Biochemist: The target is a gamma-glutamylcyclotransferase family protein from Gammaproteobacteria.

Target sequence: MEHLVFVYGTLRQGESNHFLLRDSQFLGFWTTPPDYALYDLGEYPGMIPGRESICGEVYAVNETCLAALDKLEDIPVEYRREVMNTTFGHAWVYIYQDKSKLKNHIPSGDWCNR

Starting nanobody, numbered sequentially along its chain: QVQLQESGGGLVQAGGSLRLSCTTSGFTLDRYYISWFRQAPGEEREFVGAILVIVDVTDYADSVKGRFTISRDNAKNTFYLQMNSLKTEDTAVYYCAASGGRGYRPVSSDGYWGQGTQVTVSS

Structure prediction before any mutation:
């Protein structure tokens, strides 16, 4: 079974963790509805519910890749998975858990042009 | 508290093989990358390869794919860089690095470097 994943941070093309998606199918760029907010947590971003649109990318991944992404994102402690509707279908997204650690808002909603 | 020490460098002829070791101490690196970089005189440090420890997934620079392999021995807290089919262009000081910033590239706030080990590939 393939899963769709929306990625908005270090898993994006050109970012440090992108190699985890090297065997996964890139479906396209996508920008969320204005239901989120993006923060710089240091070396990686966190997305939470909010009122802004977030730029990202959608990939089709197998279950092995999804399990690796879950480990990277430290589910359920640091992030949680939620379902998001995209133009490519229903996709998983990693939502940041601890709002007390949010410091530097990224007004553009785009980790890659922050 | 995180400490990294490289060993195994030396002189080798082109086409030969060499195995570098990176011994780690004082910590749990589950969420770290362990990376190898190299630096020739007068150049910036160049990425060679990395392993994301928690998922045991490796990545390599294009210039070394198929020739270099990263492995580990958890019992010895040691990571290895096996270098095969060596070329004179592989001559450099090789560094082991640890990065906890969700990427293989160490940054000043969140990365650790070893002291380096010299590899010299003669023609």

Structural biologist: All structures and binding effects here are model predictions, not experimental findings.

Biochemist: The first round pairs the binder mutations T58->M and G101->P. Which way does binding move?

Structural biologist: Upward: predicted binding improves, and this variant becomes the current lead. Position 58, in CDR2, keeps its backbone hydrogen bond to target R22. In CDR3, G101 only grazes target E43, whereas P101 makes a backbone hydrogen bond to target N17. Proline may steady the loop, though neither mutation can be credited alone.

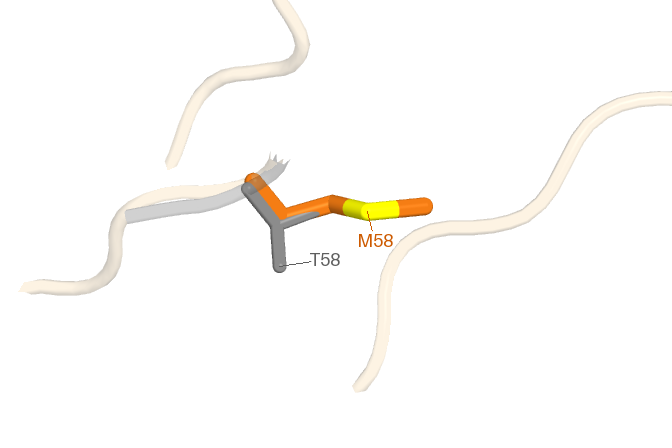
T58->M, with no target residue near enough to draw; close-ups show the old side chain in gray, the new in orange and target residues in blue. Here and below, any dashes link polar atoms that lie close in one sampled model; only those that persist from model to model count as bonds in the text.

Biochemist: How would you describe the impact of Y104->V?

Structural biologist: Negligible, by prediction, so the lead stays. In CDR3, Y104 just brushes target S16, and valine finds no lasting contact. The hydrogen bond from binder P101 to target N17 also disappears, apparently at little cost.

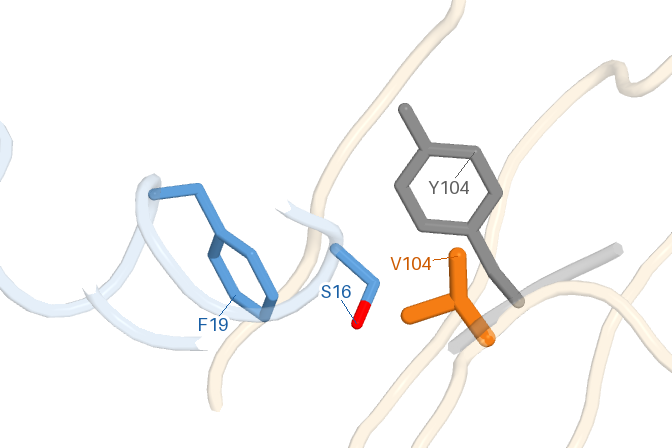
Y104->V beside target S16 and F19.

Biochemist: What is the expected affinity change for R31->D with V55->Q?

Structural biologist: A large predicted decrease. In the lead, R31 of CDR1 hydrogen-bonds to the backbone of target K71 and L72 and rests against target D74, while V55 of CDR2 sits on the target helix at A68 and K71. The variant cannot be placed reliably. Aspartate might repel target D74, and glutamine might fit the helix poorly, but this round cannot separate them.

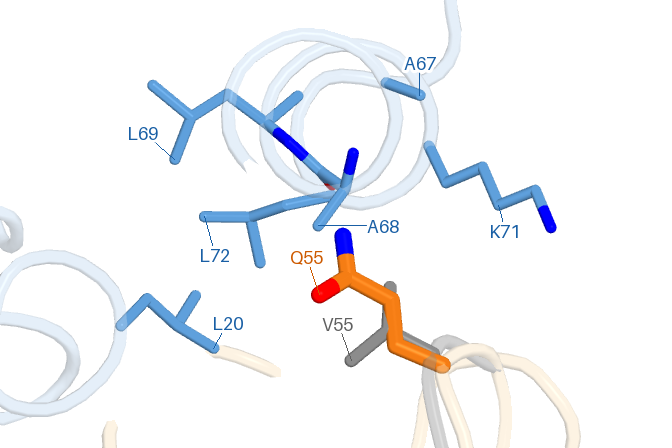
V55->Q laid onto the earlier design's pose, near target L20, A68, K71 and L72.

Biochemist: In which direction does R102->T take binding?

Structural biologist: Sharply downward in the model. R102, in CDR3, makes a backbone hydrogen bond to target S16, lies against target E43 and Y44, and forms salt bridges with target E73 and E78. With threonine, no dependable binding arrangement emerges. A short, branched side chain may be unable to fill the space beside Y44.

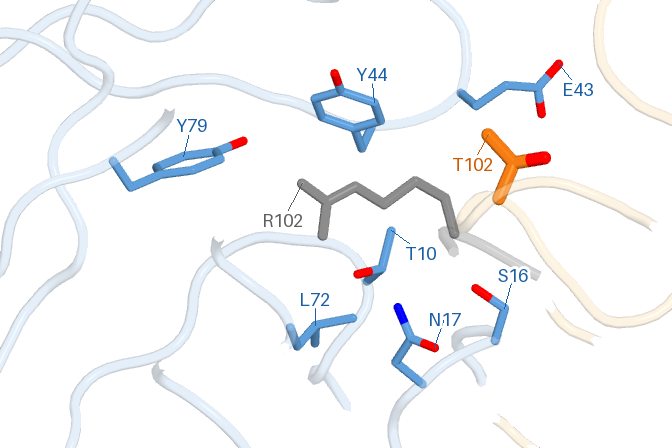
R102->T laid onto the earlier design's pose, near target S16, N17, E43 and Y44.

Biochemist: What impact does Y33->F have?

Structural biologist: Negative, the prediction says. Y33, in CDR1, leans on target F19 and hydrogen-bonds to target N17. Phenylalanine keeps the ring contact but lacks the hydroxyl for that bond. Binder Y104 now meets F19 too, without making up the loss, so the hydroxyl appears to matter.

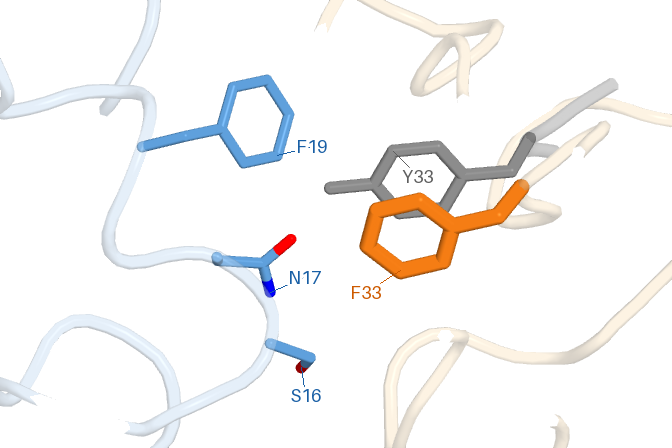
Y33->F with target S16, N17 and F19.

Biochemist: What should happen to affinity with R102->H?

Structural biologist: An increase is expected, and H102 joins M58 and P101 in the current lead. Histidine retains the backbone hydrogen bond to target S16 and the contact with target Y44, while giving up the target's E43, E73 and E78. The salt bridges therefore seem dispensable. A compact aromatic ring may suit Y44 better than flexible arginine or stubby threonine.

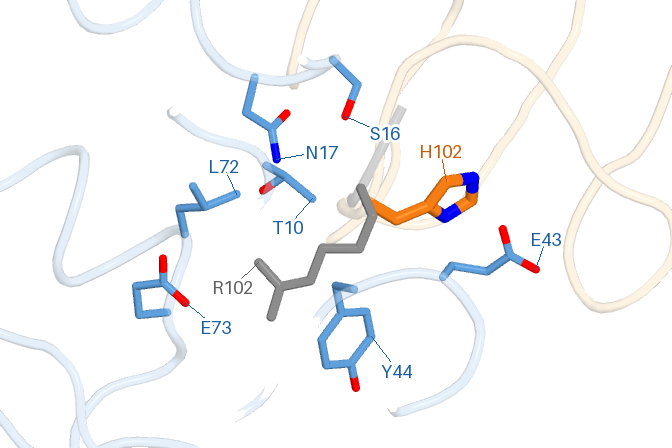
R102->H among target S16, N17, E43, Y44 and E73.

Biochemist: Which way does binding go with V55->Q alone?

Structural biologist: Steeply downward, as modelled. Valine fits against target A68 and K71, while the glutamine variant has no trustworthy placement. A longer, polar side chain probably suits this helix surface badly. That could account for the earlier pair's result, leaving the effect of R31->D unknown.

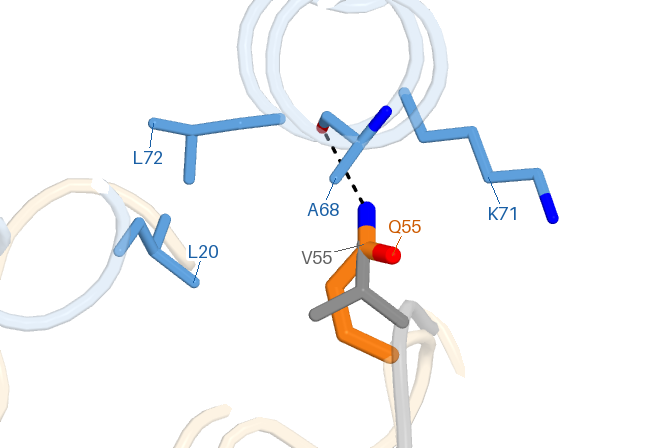
V55->Q beside target L20, A68, K71 and L72.

Biochemist: How would you rate Y33->V together with H102->N?

Structural biologist: Strongly negative, by prediction. The lead uses Y33 to engage target N17 and F19, and H102 for target S16 and Y44. With both rings replaced, the binder's position is too uncertain to describe new contacts or apportion the damage.

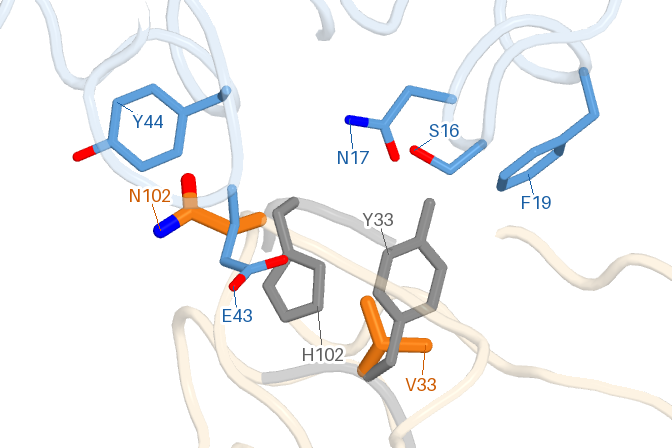
Y33->V and H102->N laid onto the earlier design's pose, near target S16, N17, F19 and Y44.

Biochemist: What affinity change is expected from L52->V with Y104->L?

Structural biologist: A large computed decrease. In CDR2, L52 skims target L20 and L72, whereas valine settles against target F19. L104 stays marginal, near target S16 and E43. Elsewhere, binder H102 loses its backbone bond to S16, and binder V107 leaves E43. This suggests a disturbed CDR3, though either mutation could be responsible.

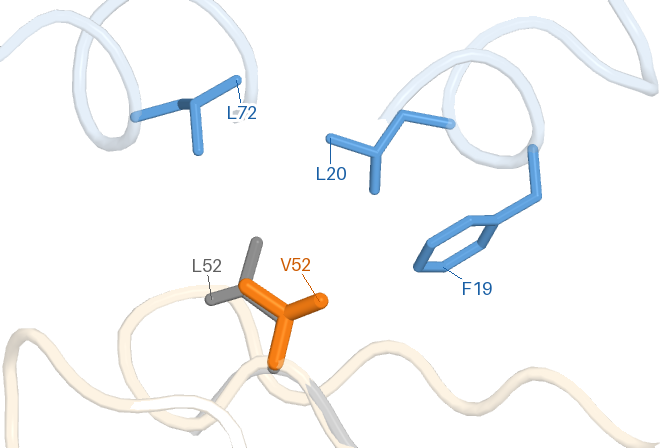
L52->V with target F19, L20 and L72.

Biochemist: And the direction for Y104->N?

Structural biologist: Downward: predicted binding deteriorates. Like tyrosine, asparagine only grazes the target, here at S16, E43 and Y44. Binder H102 gains packing and a hydrogen bond with target E78, but the backbone bonds from P101 to target N17 and H102 to target S16 vanish, as does V107's contact with target E43. Since valine was tolerated in the earlier lead, asparagine may be shifting the loop, with the missing ring mattering less.

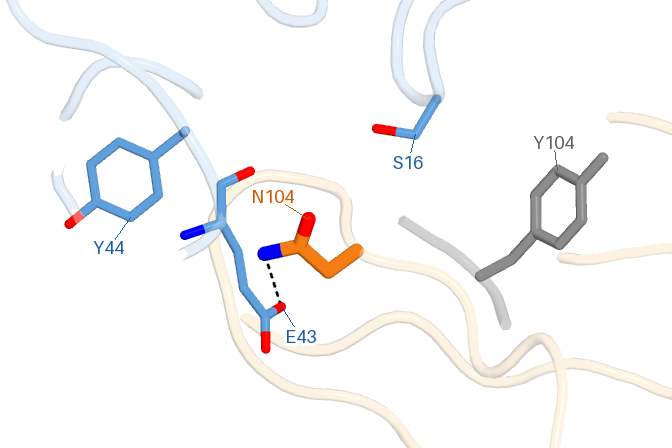
Y104->N near target S16, E43 and Y44, with the old binder laid onto the new pose.

Biochemist: What is the impact of V107->A?

Structural biologist: Most likely negligible, according to the model, so V107 stays. Shortening this CDR3 side chain leaves only a faint touch on target E43, while binder R31 gains a salt bridge with target D74. Either the valine contributes little or the new bridge offsets its loss.

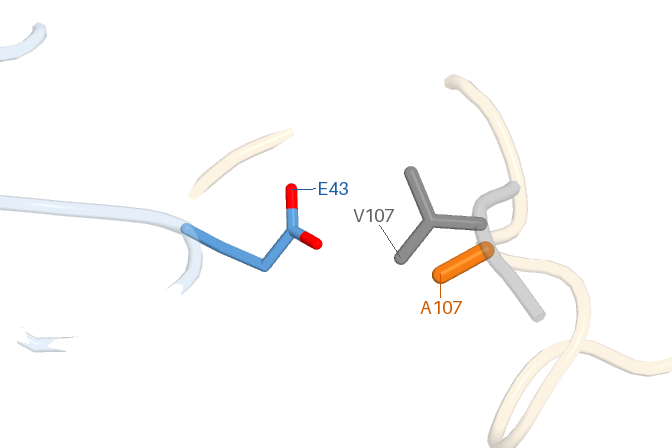
V107->A beside target E43.

Biochemist: Is any affinity change expected for M58->A?

Structural biologist: None to speak of is predicted, and the lead keeps methionine. The hydrogen bond to target R22 comes from the binder's backbone, so alanine makes it too. The salt bridge between binder R31 and target D74 appears again, without evident benefit.

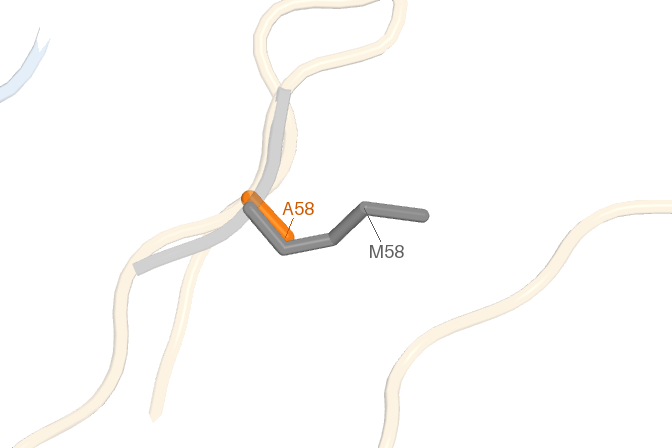
M58->A, with no target residue close enough to draw.

Biochemist: Where does V55->T send binding?

Structural biologist: Downward, in the prediction. Threonine keeps valine's contact with target A68 but loses target K71, and a salt bridge from binder R31 to target D74 does not rescue it. Threonine is nearly valine's shape, with a hydroxyl replacing a methyl, so this spot seems to prefer a nonpolar surface.

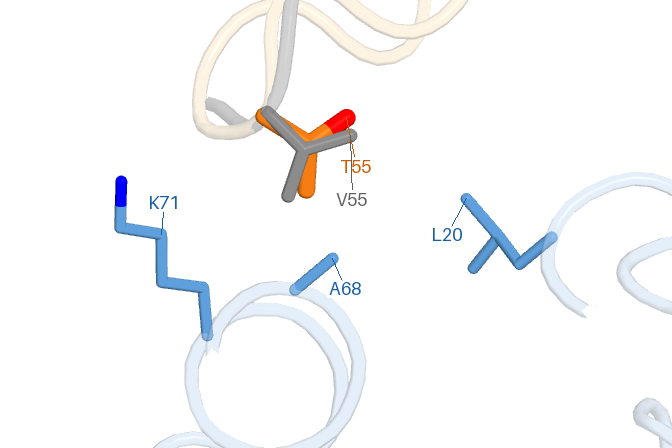
V55->T with target L20, A68 and K71.

Biochemist: How would you describe the effect of Y33->M with H102->N?

Structural biologist: Negative, as computed. Methionine still covers target F19, now joined by binder L52, but loses the hydrogen bond to target N17. Asparagine stays against target Y44 and bonds to target E78, while its backbone bond to target S16 goes. Binder P101 also loses its bond to N17, and V107 its contact with target E43. The weakened hold on S16 and N17 is a plausible cause, with neither mutation isolated.

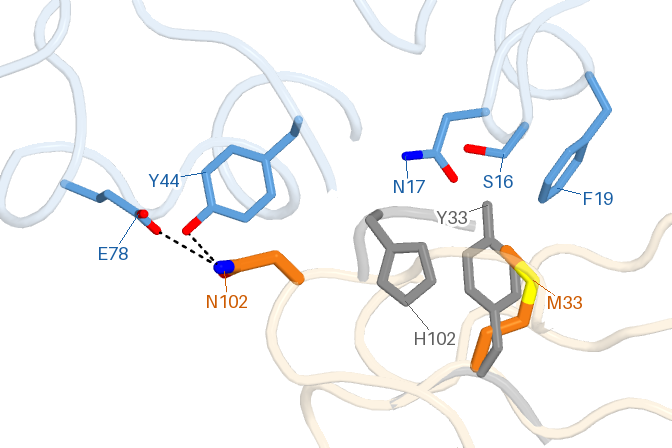
Y33->M and H102->N near target S16, N17, F19, Y44 and E78, with the old binder laid onto the new pose.

Biochemist: What does S109->G do to expected affinity?

Structural biologist: Nothing appreciable in the model, so the lead is unchanged. This CDR3 serine hardly reaches target E43, and glycine has no persistent contact, so there seems little to lose.

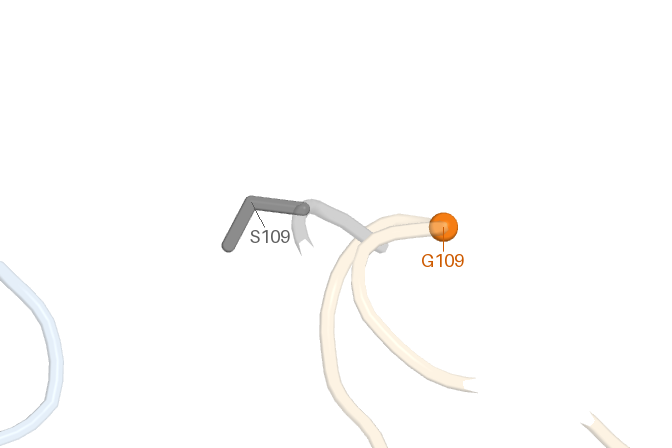
S109->G, with the old binder laid onto the new pose and no target residue near enough to draw.

Biochemist: Which direction does binding take with V57->A?

Structural biologist: Upward: modelled binding improves, and A57 enters the current lead. In CDR2, valine contacts target F19 and L20, whereas alanine meets only F19. The contacts alone do not explain the gain. Perhaps a smaller side chain lets the loop sit more comfortably against this helix.

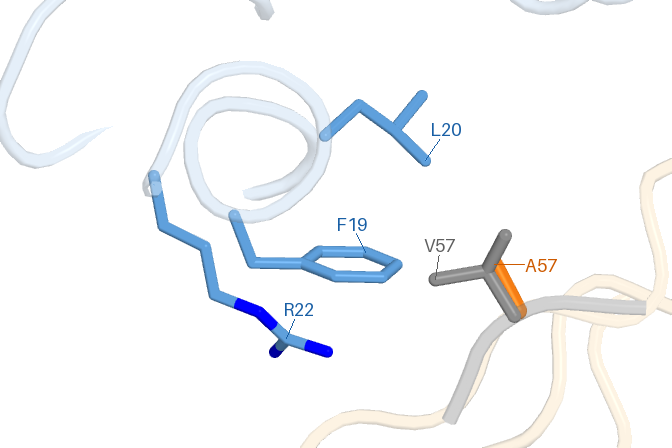
V57->A beside target F19, L20 and R22.

Biochemist: What impact does M58->A have on this lead?

Structural biologist: Again negligible, by prediction, and M58 remains. The backbone bond to target R22 survives, supporting the idea that this position works mainly through its main chain.

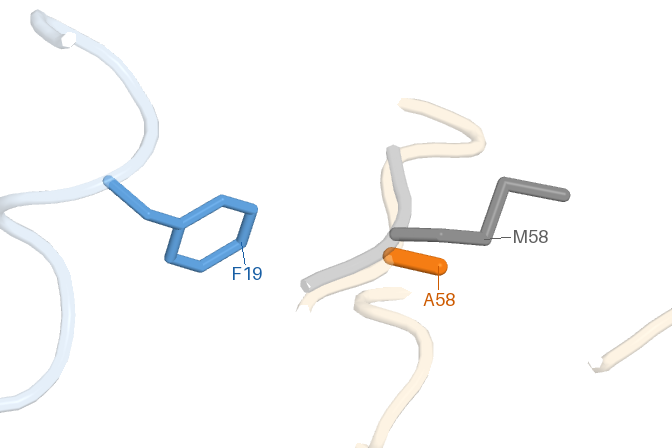
M58->A with target F19.

Biochemist: What is the expected affinity change for Y33->S with L52->N?

Structural biologist: A large decrease is predicted. Serine gives up tyrosine's hold on target N17 and F19. Asparagine, replacing a leucine that skims target L20 and L72, does hydrogen-bond to N17, and binder V55 gains contact with L20. But binder R31 loses its bond to the backbone of target K71 and its contact with target D74. In this pair, another route to N17 apparently cannot replace what is lost.

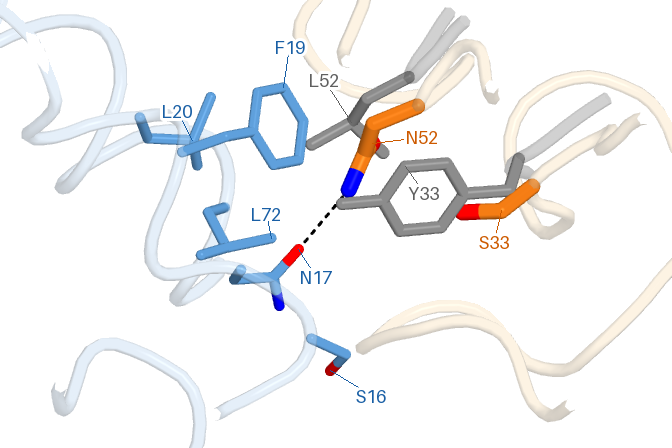
Y33->S and L52->N among target S16, N17, F19, L20 and L72.

Biochemist: Which way does A57->F move binding?

Structural biologist: Far downward, in the model, so A57 stays. Phenylalanine extends alanine's contact with target F19 to target L20 and R22, and binder R31 gains a salt bridge with target E78. Yet more contact need not mean a better fit. With alanine ahead of valine and well ahead of phenylalanine, crowding is a reasonable inference.

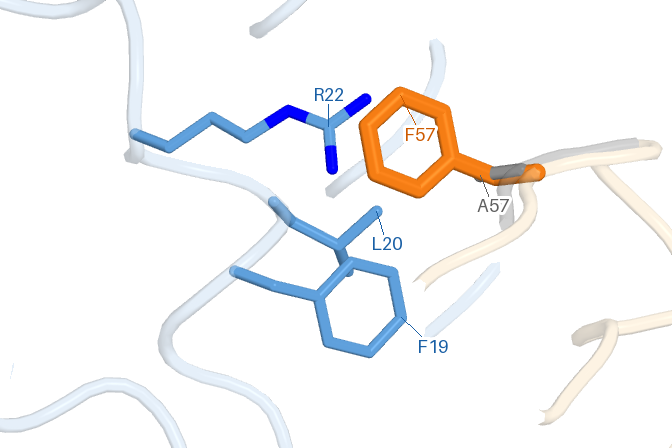
A57->F beside target F19, L20 and R22.

Biochemist: Which design ranks highest overall?

Structural biologist: The one carrying V57->A, T58->M, G101->P and R102->H. Its predicted binding is far better than the starting nanobody's, with moderate confidence in the modelled interface.

Its sequence: QVQLQESGGGLVQAGGSLRLSCTTSGFTLDRYYISWFRQAPGEEREFVGAILVIVDAMDYADSVKGRFTISRDNAKNTFYLQMNSLKTEDTAVYYCAASGPHGYRPVSSDGYWGQGTQVTVSS

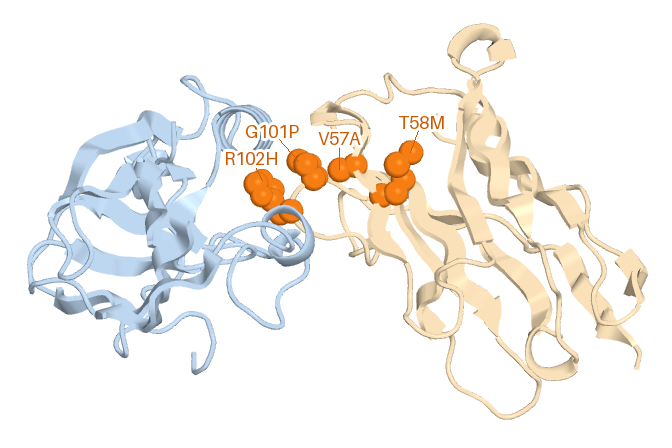
The whole final complex, with the target pale blue, the binder pale orange and side chains that differ from the start as orange spheres.

Biochemist: So what does this target want from a binder?

Structural biologist: The predictions favor tyrosine at binder position 33, offering a ring to target F19 and a hydroxyl to target N17. They favor small nonpolar side chains in CDR2, with valine at 55 against target A68 and K71, and alanine at 57 against F19. In CDR3 they prefer histidine at 102, beside target Y44 with its backbone bonded to target S16. Proline at 101 accompanies it, although its own contribution is not isolated.

The favored design also keeps R31 against the backbone of target K71 and L72, I54 on K71, and D59 on F19 with a salt bridge to target R22, though none is varied alone. Binder positions 58, 107 and 109 tolerate the smaller residues tried.

The predictions argue against polar residues at 55, bulk at 57, threonine at 102, asparagine at 104 and removing the hydroxyl at 33. Replacing L52 fares badly too, but is seen only in pairs. Overall, they favor a close, uncrowded fit around target N17 and F19 over extra salt bridges.